# Mutating an antibody Fv against a bacterial BON domain-containing protein

Target sequence: MKATEPNTLLTRIDQAFAVSPHLCGRQLVIETEADTVVVRGTVETYYQKQMAQEIMRRVEGVQKIDNQLEVSWG

Starting Fv, numbered sequentially along each chain: VH: EVQLVESGGGLVQPGGSLRLSCAASGYPIEEIEVNWVRQAPGKGLEWVGWIIKIYGLITYAADFKRRFTFSLDTSKSTAYLQMNSLRAEDTAVYYCAKGDLDPGVDGPRLDVWGQGTLVTVSS VL: DIQMTQSPSSLSASVGDRVTITCSASQDIDSYLNWYQQKPGKAPKVLIYFTDKLESGVPSRFSGSGSGTDFTLTISSLQPEDFATYYCQQYDLPPETFGQGTKVEIK

The structures here are computer models, so read every effect on binding as a prediction rather than a measurement.

## VH Y55→R

VH Y55, in CDR-H2, rests against target S20 and I55. As far as predicted binding goes, replacing it with arginine is detrimental.

The arginine finds no lasting partner, and the Fv shifts, bringing CDR-L3 against target K49 and Q50. A flexible, charged chain is probably a poor substitute for a ring on this uncharged patch.

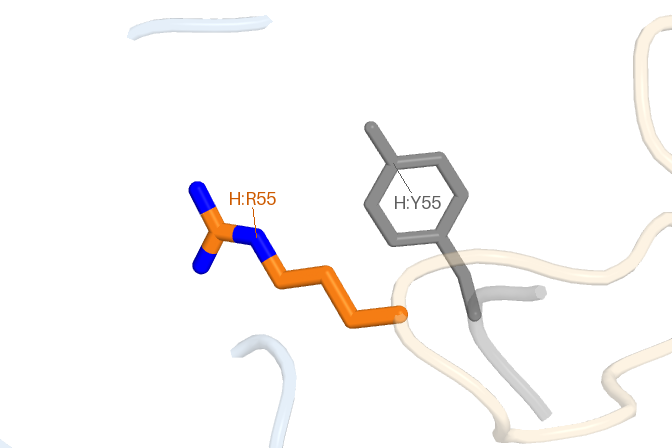
VH Y55→R with the old binder overlaid on the new pose, old side chain gray and new orange; target residues, blue in other close-ups, are too distant to appear. Dashes in these pictures mark polar contacts in a single prediction; some don't hold up in repeat predictions, and the text doesn't count them.

## VH W50→E

VH W50, also in CDR-H2, lies against target R58. The design bearing glutamate here is predicted to fall far short of the starting Fv.

No reliable binding pose emerges. Although glutamate could in principle pair with arginine, it lacks the broad aromatic face that R58 seems to need.

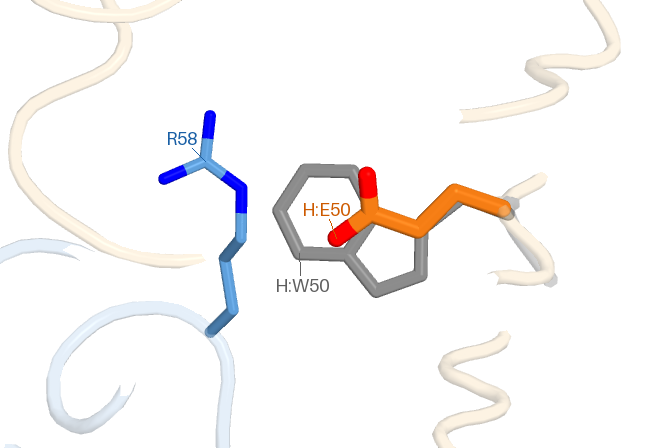
VH W50→E overlaid on the earlier pose, with target R58.

## VH L57→T

VH L57 of CDR-H2 contacts target R58 and V59, where a helix gives way to a loop. Under L57→T, modeled affinity moves downward.

Threonine hydrogen-bonds to the R58 backbone, and the pose shifts, allowing a salt bridge between VL E96 and target R57. These polar gains apparently do not repay the loss of leucine's nonpolar packing.

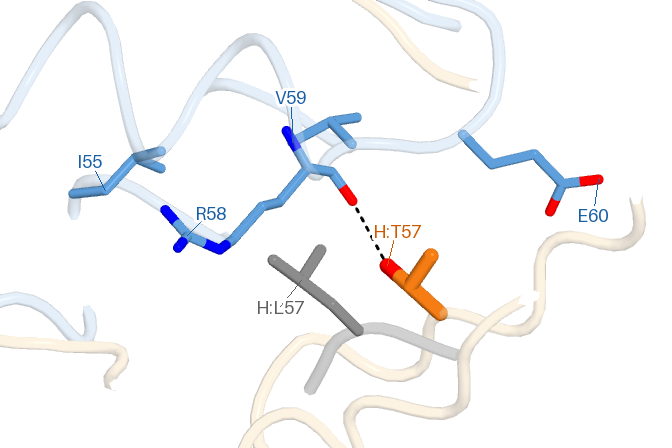
VH L57→T with target I55, R58, V59 and E60.

## VH E33→Q

VH E33, in CDR-H1, forms a salt bridge with target R58. When it becomes uncharged glutamine, predicted binding is essentially unaffected.

The Fv repositions, with glutamine against target Y47, VH Y55 against target H22, and VH K65 near the like-charged target R57. This rearrangement obscures what the salt bridge alone is worth. The starting Fv remains the best design so far.

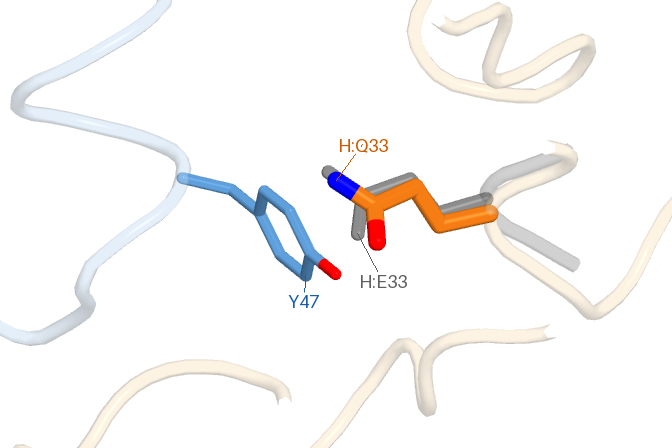
VH E33→Q with target Y47, the old binder overlaid on the new pose.

## VH L57→V

This design swaps the leucine lying on target R58 and V59 for valine. For binding to the target, the mutation is predicted to be detrimental.

Valine only grazes target M51. Since nonpolar valine and polar threonine both fall short, the position probably needs leucine's reach and shape as well as its hydrophobicity.

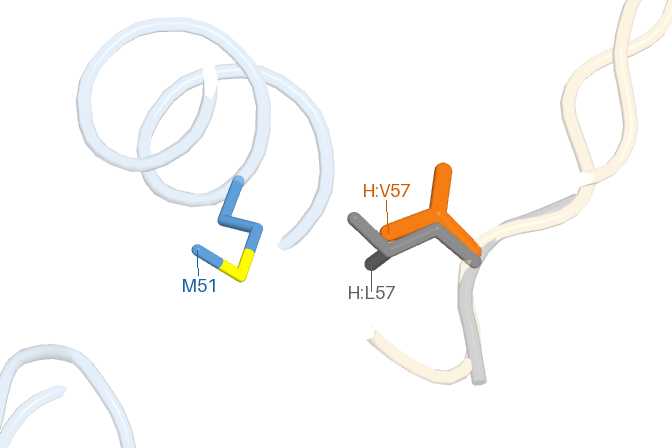
VH L57→V with target M51, the old binder overlaid on the new pose.

## VL Y91→D

VL Y91, in CDR-L3, makes only glancing contact with target R57. The design bearing aspartate here is predicted to outperform the starting Fv.

The pose shifts, D91 forms a backbone hydrogen bond with R57, and VL Y32 gains a hydrogen bond to target E54. A small acid plausibly suits the neighborhood of target R57 and R58 better than a bulky ring does. This becomes the best design so far, and Y91→D is carried forward.

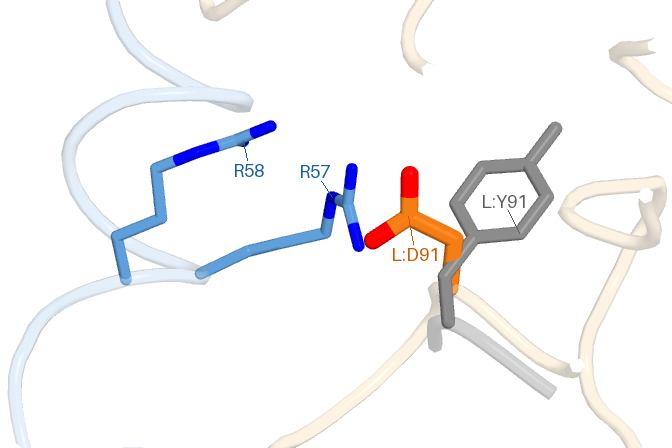
VL Y91→D with target R57 and R58.

## VH Y55→F

VH Y55 now covers target A16, V19, S20 and I55. With phenylalanine, which lacks the hydroxyl, computed affinity hardly moves.

The ring settles against target M51, I55 and R58, while hydrogen bonds from VH D102 to target Y47 and from VL Y32 to target E54 disappear. Given the arginine result, the ring seems to matter more than its hydroxyl. Tyrosine stays.

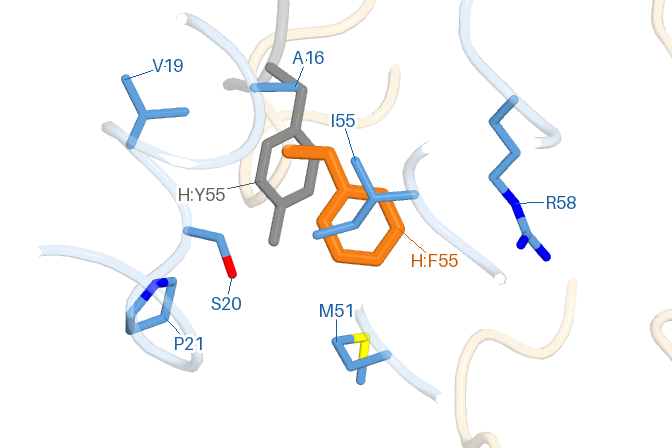
VH Y55→F with nearby target residues, including A16, V19, M51, I55 and R58.

## VH L101→E

VH L101, in CDR-H3, leans on target R58. On the matter of L101→E, modeled binding is about the same.

Glutamate makes no persistent contact, and VH V105 replaces VH P103 against target Y47. Adding an acid near an arginine evidently does not guarantee a salt bridge. The mutation is not kept.

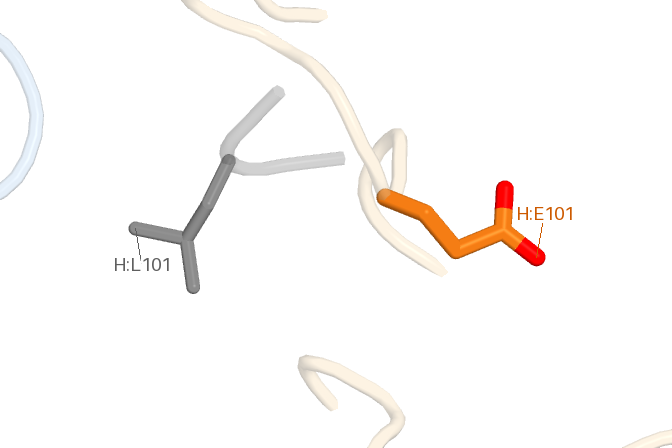
VH L101→E with the old binder overlaid on the new pose and no target residue close enough to draw.

## VL P94→A

VL P94, in CDR-L3, just brushes target R57. As far as predicted binding goes, alanine here is neutral.

Alanine has no stable contact, and nearby VL D92 loses its salt bridge to R57. Neither the proline nor that bridge appears decisive, and the design is set aside.

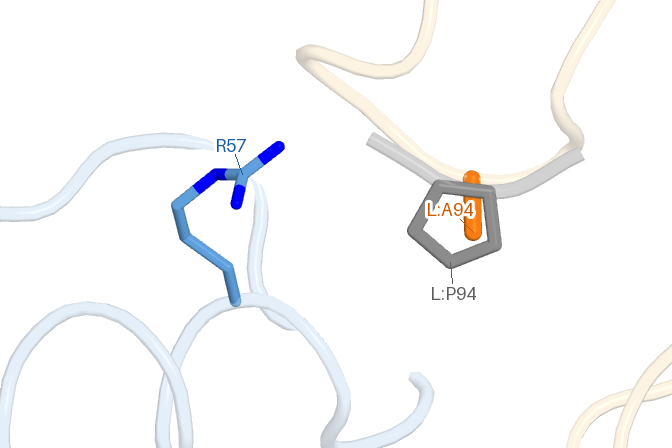
VL P94→A with target R57.

## VH G104→V

VH G104, in CDR-H3, sits at the fringe of target Y47. The design bearing valine is predicted to perform like the best design so far.

Valine does pack against Y47, so there is room for a side chain, but the added contact brings no evident benefit. Glycine is retained.

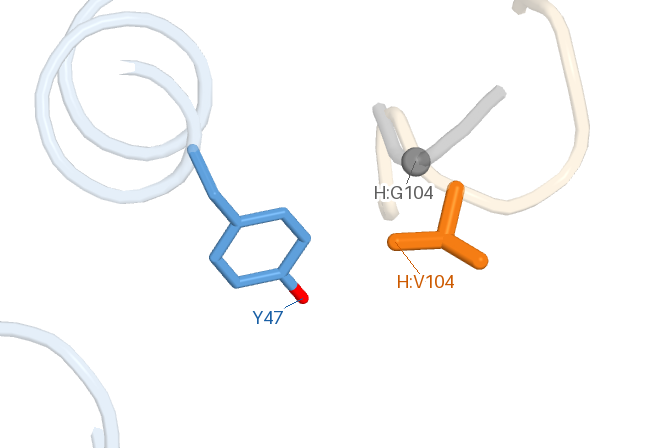
VH G104→V with target Y47.

## VH I54→L

VH I54, in CDR-H2, lightly touches target V19. Under I54→L, predicted affinity moves upward.

Leucine's own contact with V19 is just as faint. Elsewhere, VH L57 reaches target R12 and VL D91 gains a salt bridge with target R58, while VH Y55 leaves target S20 and VH P103 leaves target Y47 and Q50. The benefit is probably indirect, with the differently branched side chain letting the loops settle more favorably. The best design so far now carries VH I54→L/VL Y91→D.

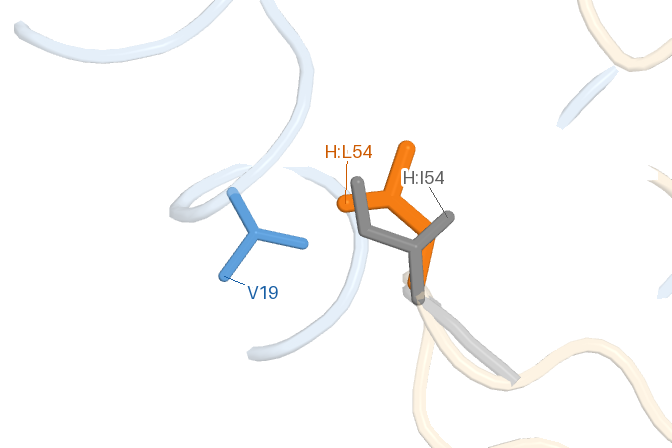
VH I54→L with target V19.

## VH Y55→R alongside VH L54 and VL D91

In this background, VH Y55 packs against target A16 and I55. With arginine in its place, predicted binding suffers severely.

Modeling yields no trustworthy pose. As before, the likely problem is trading a ring on nonpolar helix residues for a positive charge, on a target face already rich in arginine.

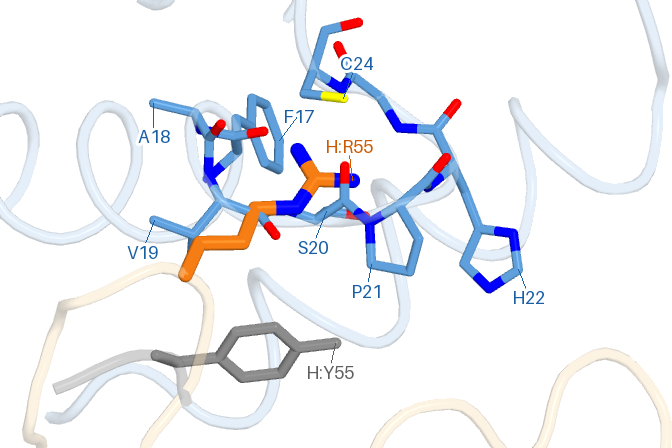
VH Y55→R overlaid on the earlier pose, with target residues F17 through C24.

## VL D91→S

VL D91 has a backbone hydrogen bond with target R57 and a salt bridge with target R58. In terms of modeled binding, changing it to serine is detrimental.

Serine preserves the hydrogen bond but cannot form the bridge. VH L57 also loses target R12, although VH D100 gains a backbone hydrogen bond with R58. With both tyrosine and serine faring worse, aspartate's charge probably matters beyond its small size.

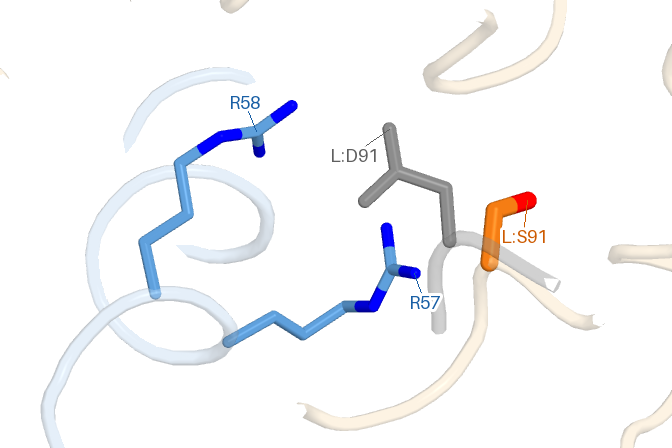
VL D91→S with target R57 and R58.

## VH G104→A

VH G104 now skims target Y47, Q50 and M51. The design bearing alanine is predicted to underperform the best design so far.

Alanine packs on Y47 and VH L101 gains contacts, but VL Y32 loses its packing on target E54 and its hydrogen bond to target R57, and VH L57 leaves target R12. Those distant losses may be responsible. Simple crowding is doubtful, since the larger valine was tolerated, albeit before I54→L.

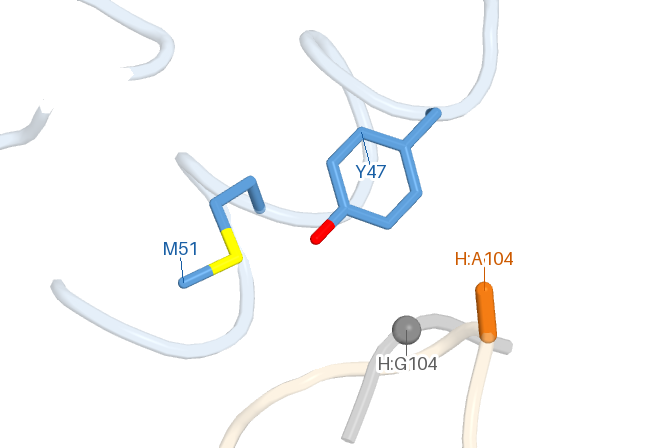
VH G104→A with target Y47 and M51.

## VH I52→T

VH I52, in CDR-H2, presses against target R58. Under I52→T, computed affinity drops sharply.

Threonine keeps no dependable contact. The hydrogen bonds from VH D102 to target Y47 and from VL Y32 to target R57 vanish, as does the VH L57 contact with target R12. Arginine has a long hydrocarbon stem, and isoleucine's packing against R58 likely steadies the wider interface in a way that smaller, polar threonine cannot.

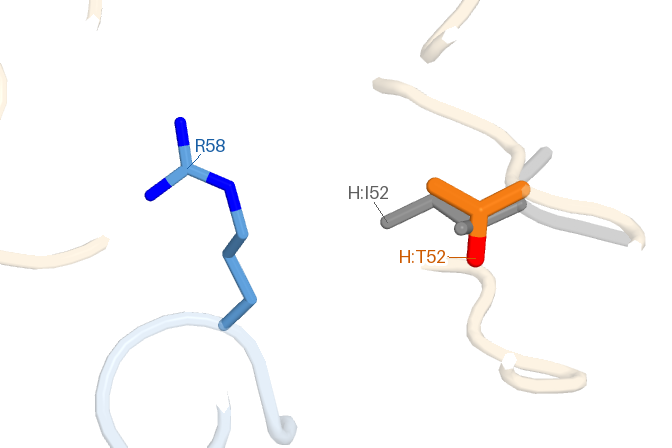
VH I52→T with target R58.

## VH V105→I

VH V105, in CDR-H3, has no consistent contact with the target. On lengthening it to isoleucine, predicted binding is practically unaffected.

Isoleucine also fails to engage, so the extra carbon presumably has nothing to grip. Valine stays.

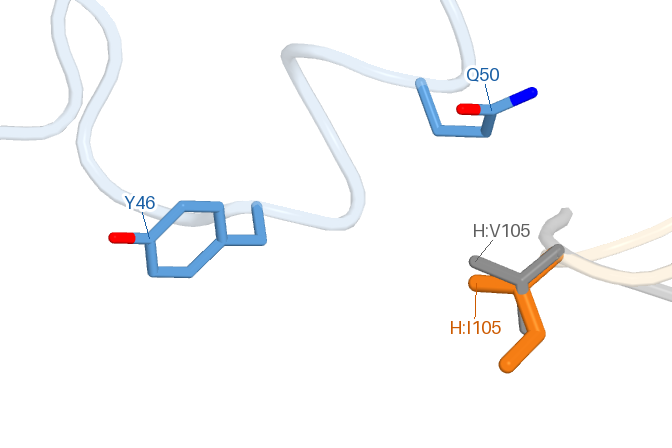
VH V105→I with target Y46 and Q50.

## VH P108→L

VH P108, in CDR-H3, also lies against target R58. As far as predicted binding goes, leucine here is detrimental.

Leucine still packs on R58, and VH D100 and L101 gain contacts there. However, VH P103 and VL Y32 lose interactions with target E54, and VH L57 loses target R12. Proline's rigid backbone may hold the loop in a shape that supports these surrounding contacts.

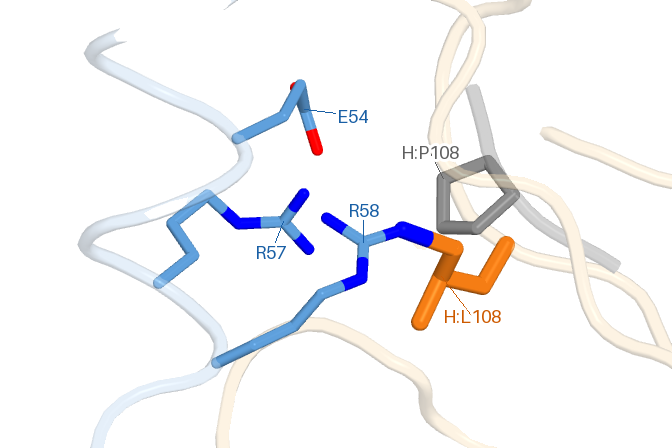
VH P108→L with target E54, R57 and R58.

## The final design

The best design overall carries VH I54→L/VL Y91→D. It is predicted to bind far better than the starting Fv, with moderate confidence in the modeled interface.

Final sequence: VH: EVQLVESGGGLVQPGGSLRLSCAASGYPIEEIEVNWVRQAPGKGLEWVGWIIKLYGLITYAADFKRRFTFSLDTSKSTAYLQMNSLRAEDTAVYYCAKGDLDPGVDGPRLDVWGQGTLVTVSS VL: DIQMTQSPSSLSASVGDRVTITCSASQDIDSYLNWYQQKPGKAPKVLIYFTDKLESGVPSRFSGSGSGTDFTLTISSLQPEDFATYYCQQDDLPPETFGQGTKVEIK

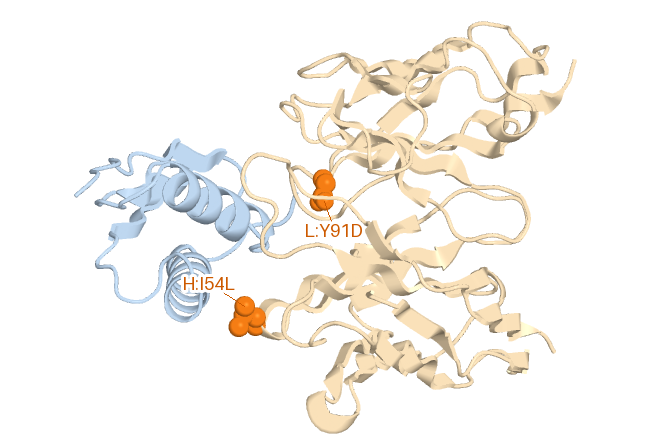
The final complex, with the target pale blue, the Fv pale orange and the mutated side chains as orange spheres.

## What this target wants from a binder

The predictions favor surrounding target R58 with both packing and negative charge. Aromatic VH W50, aliphatic VH I52 and L57, and rigid VH P108 provide the packing, while VL D91 and VH E33 form salt bridges. Of these two acids, D91 has the stronger support.

Beside this core, the models favor an aromatic ring at VH 55, near target A16 and I55, and leucine over isoleucine at VH 54. VL Y32 hydrogen-bonds to target E54 and R57, VH D102 to target H22 and Y47, and VH K65 pairs with target E60, though none of these three binder positions is mutated directly.

The predictions argue against shorter or polar replacements at VH 50, 52 and 57, arginine at VH 55, leucine at VH 108, and removing the acid at VL 91. Added bulk at VH 104 or 105 brings no predicted gain, and alanine at VH 104 does harm. A new contact is best judged together with whatever the rest of the interface gives up for it.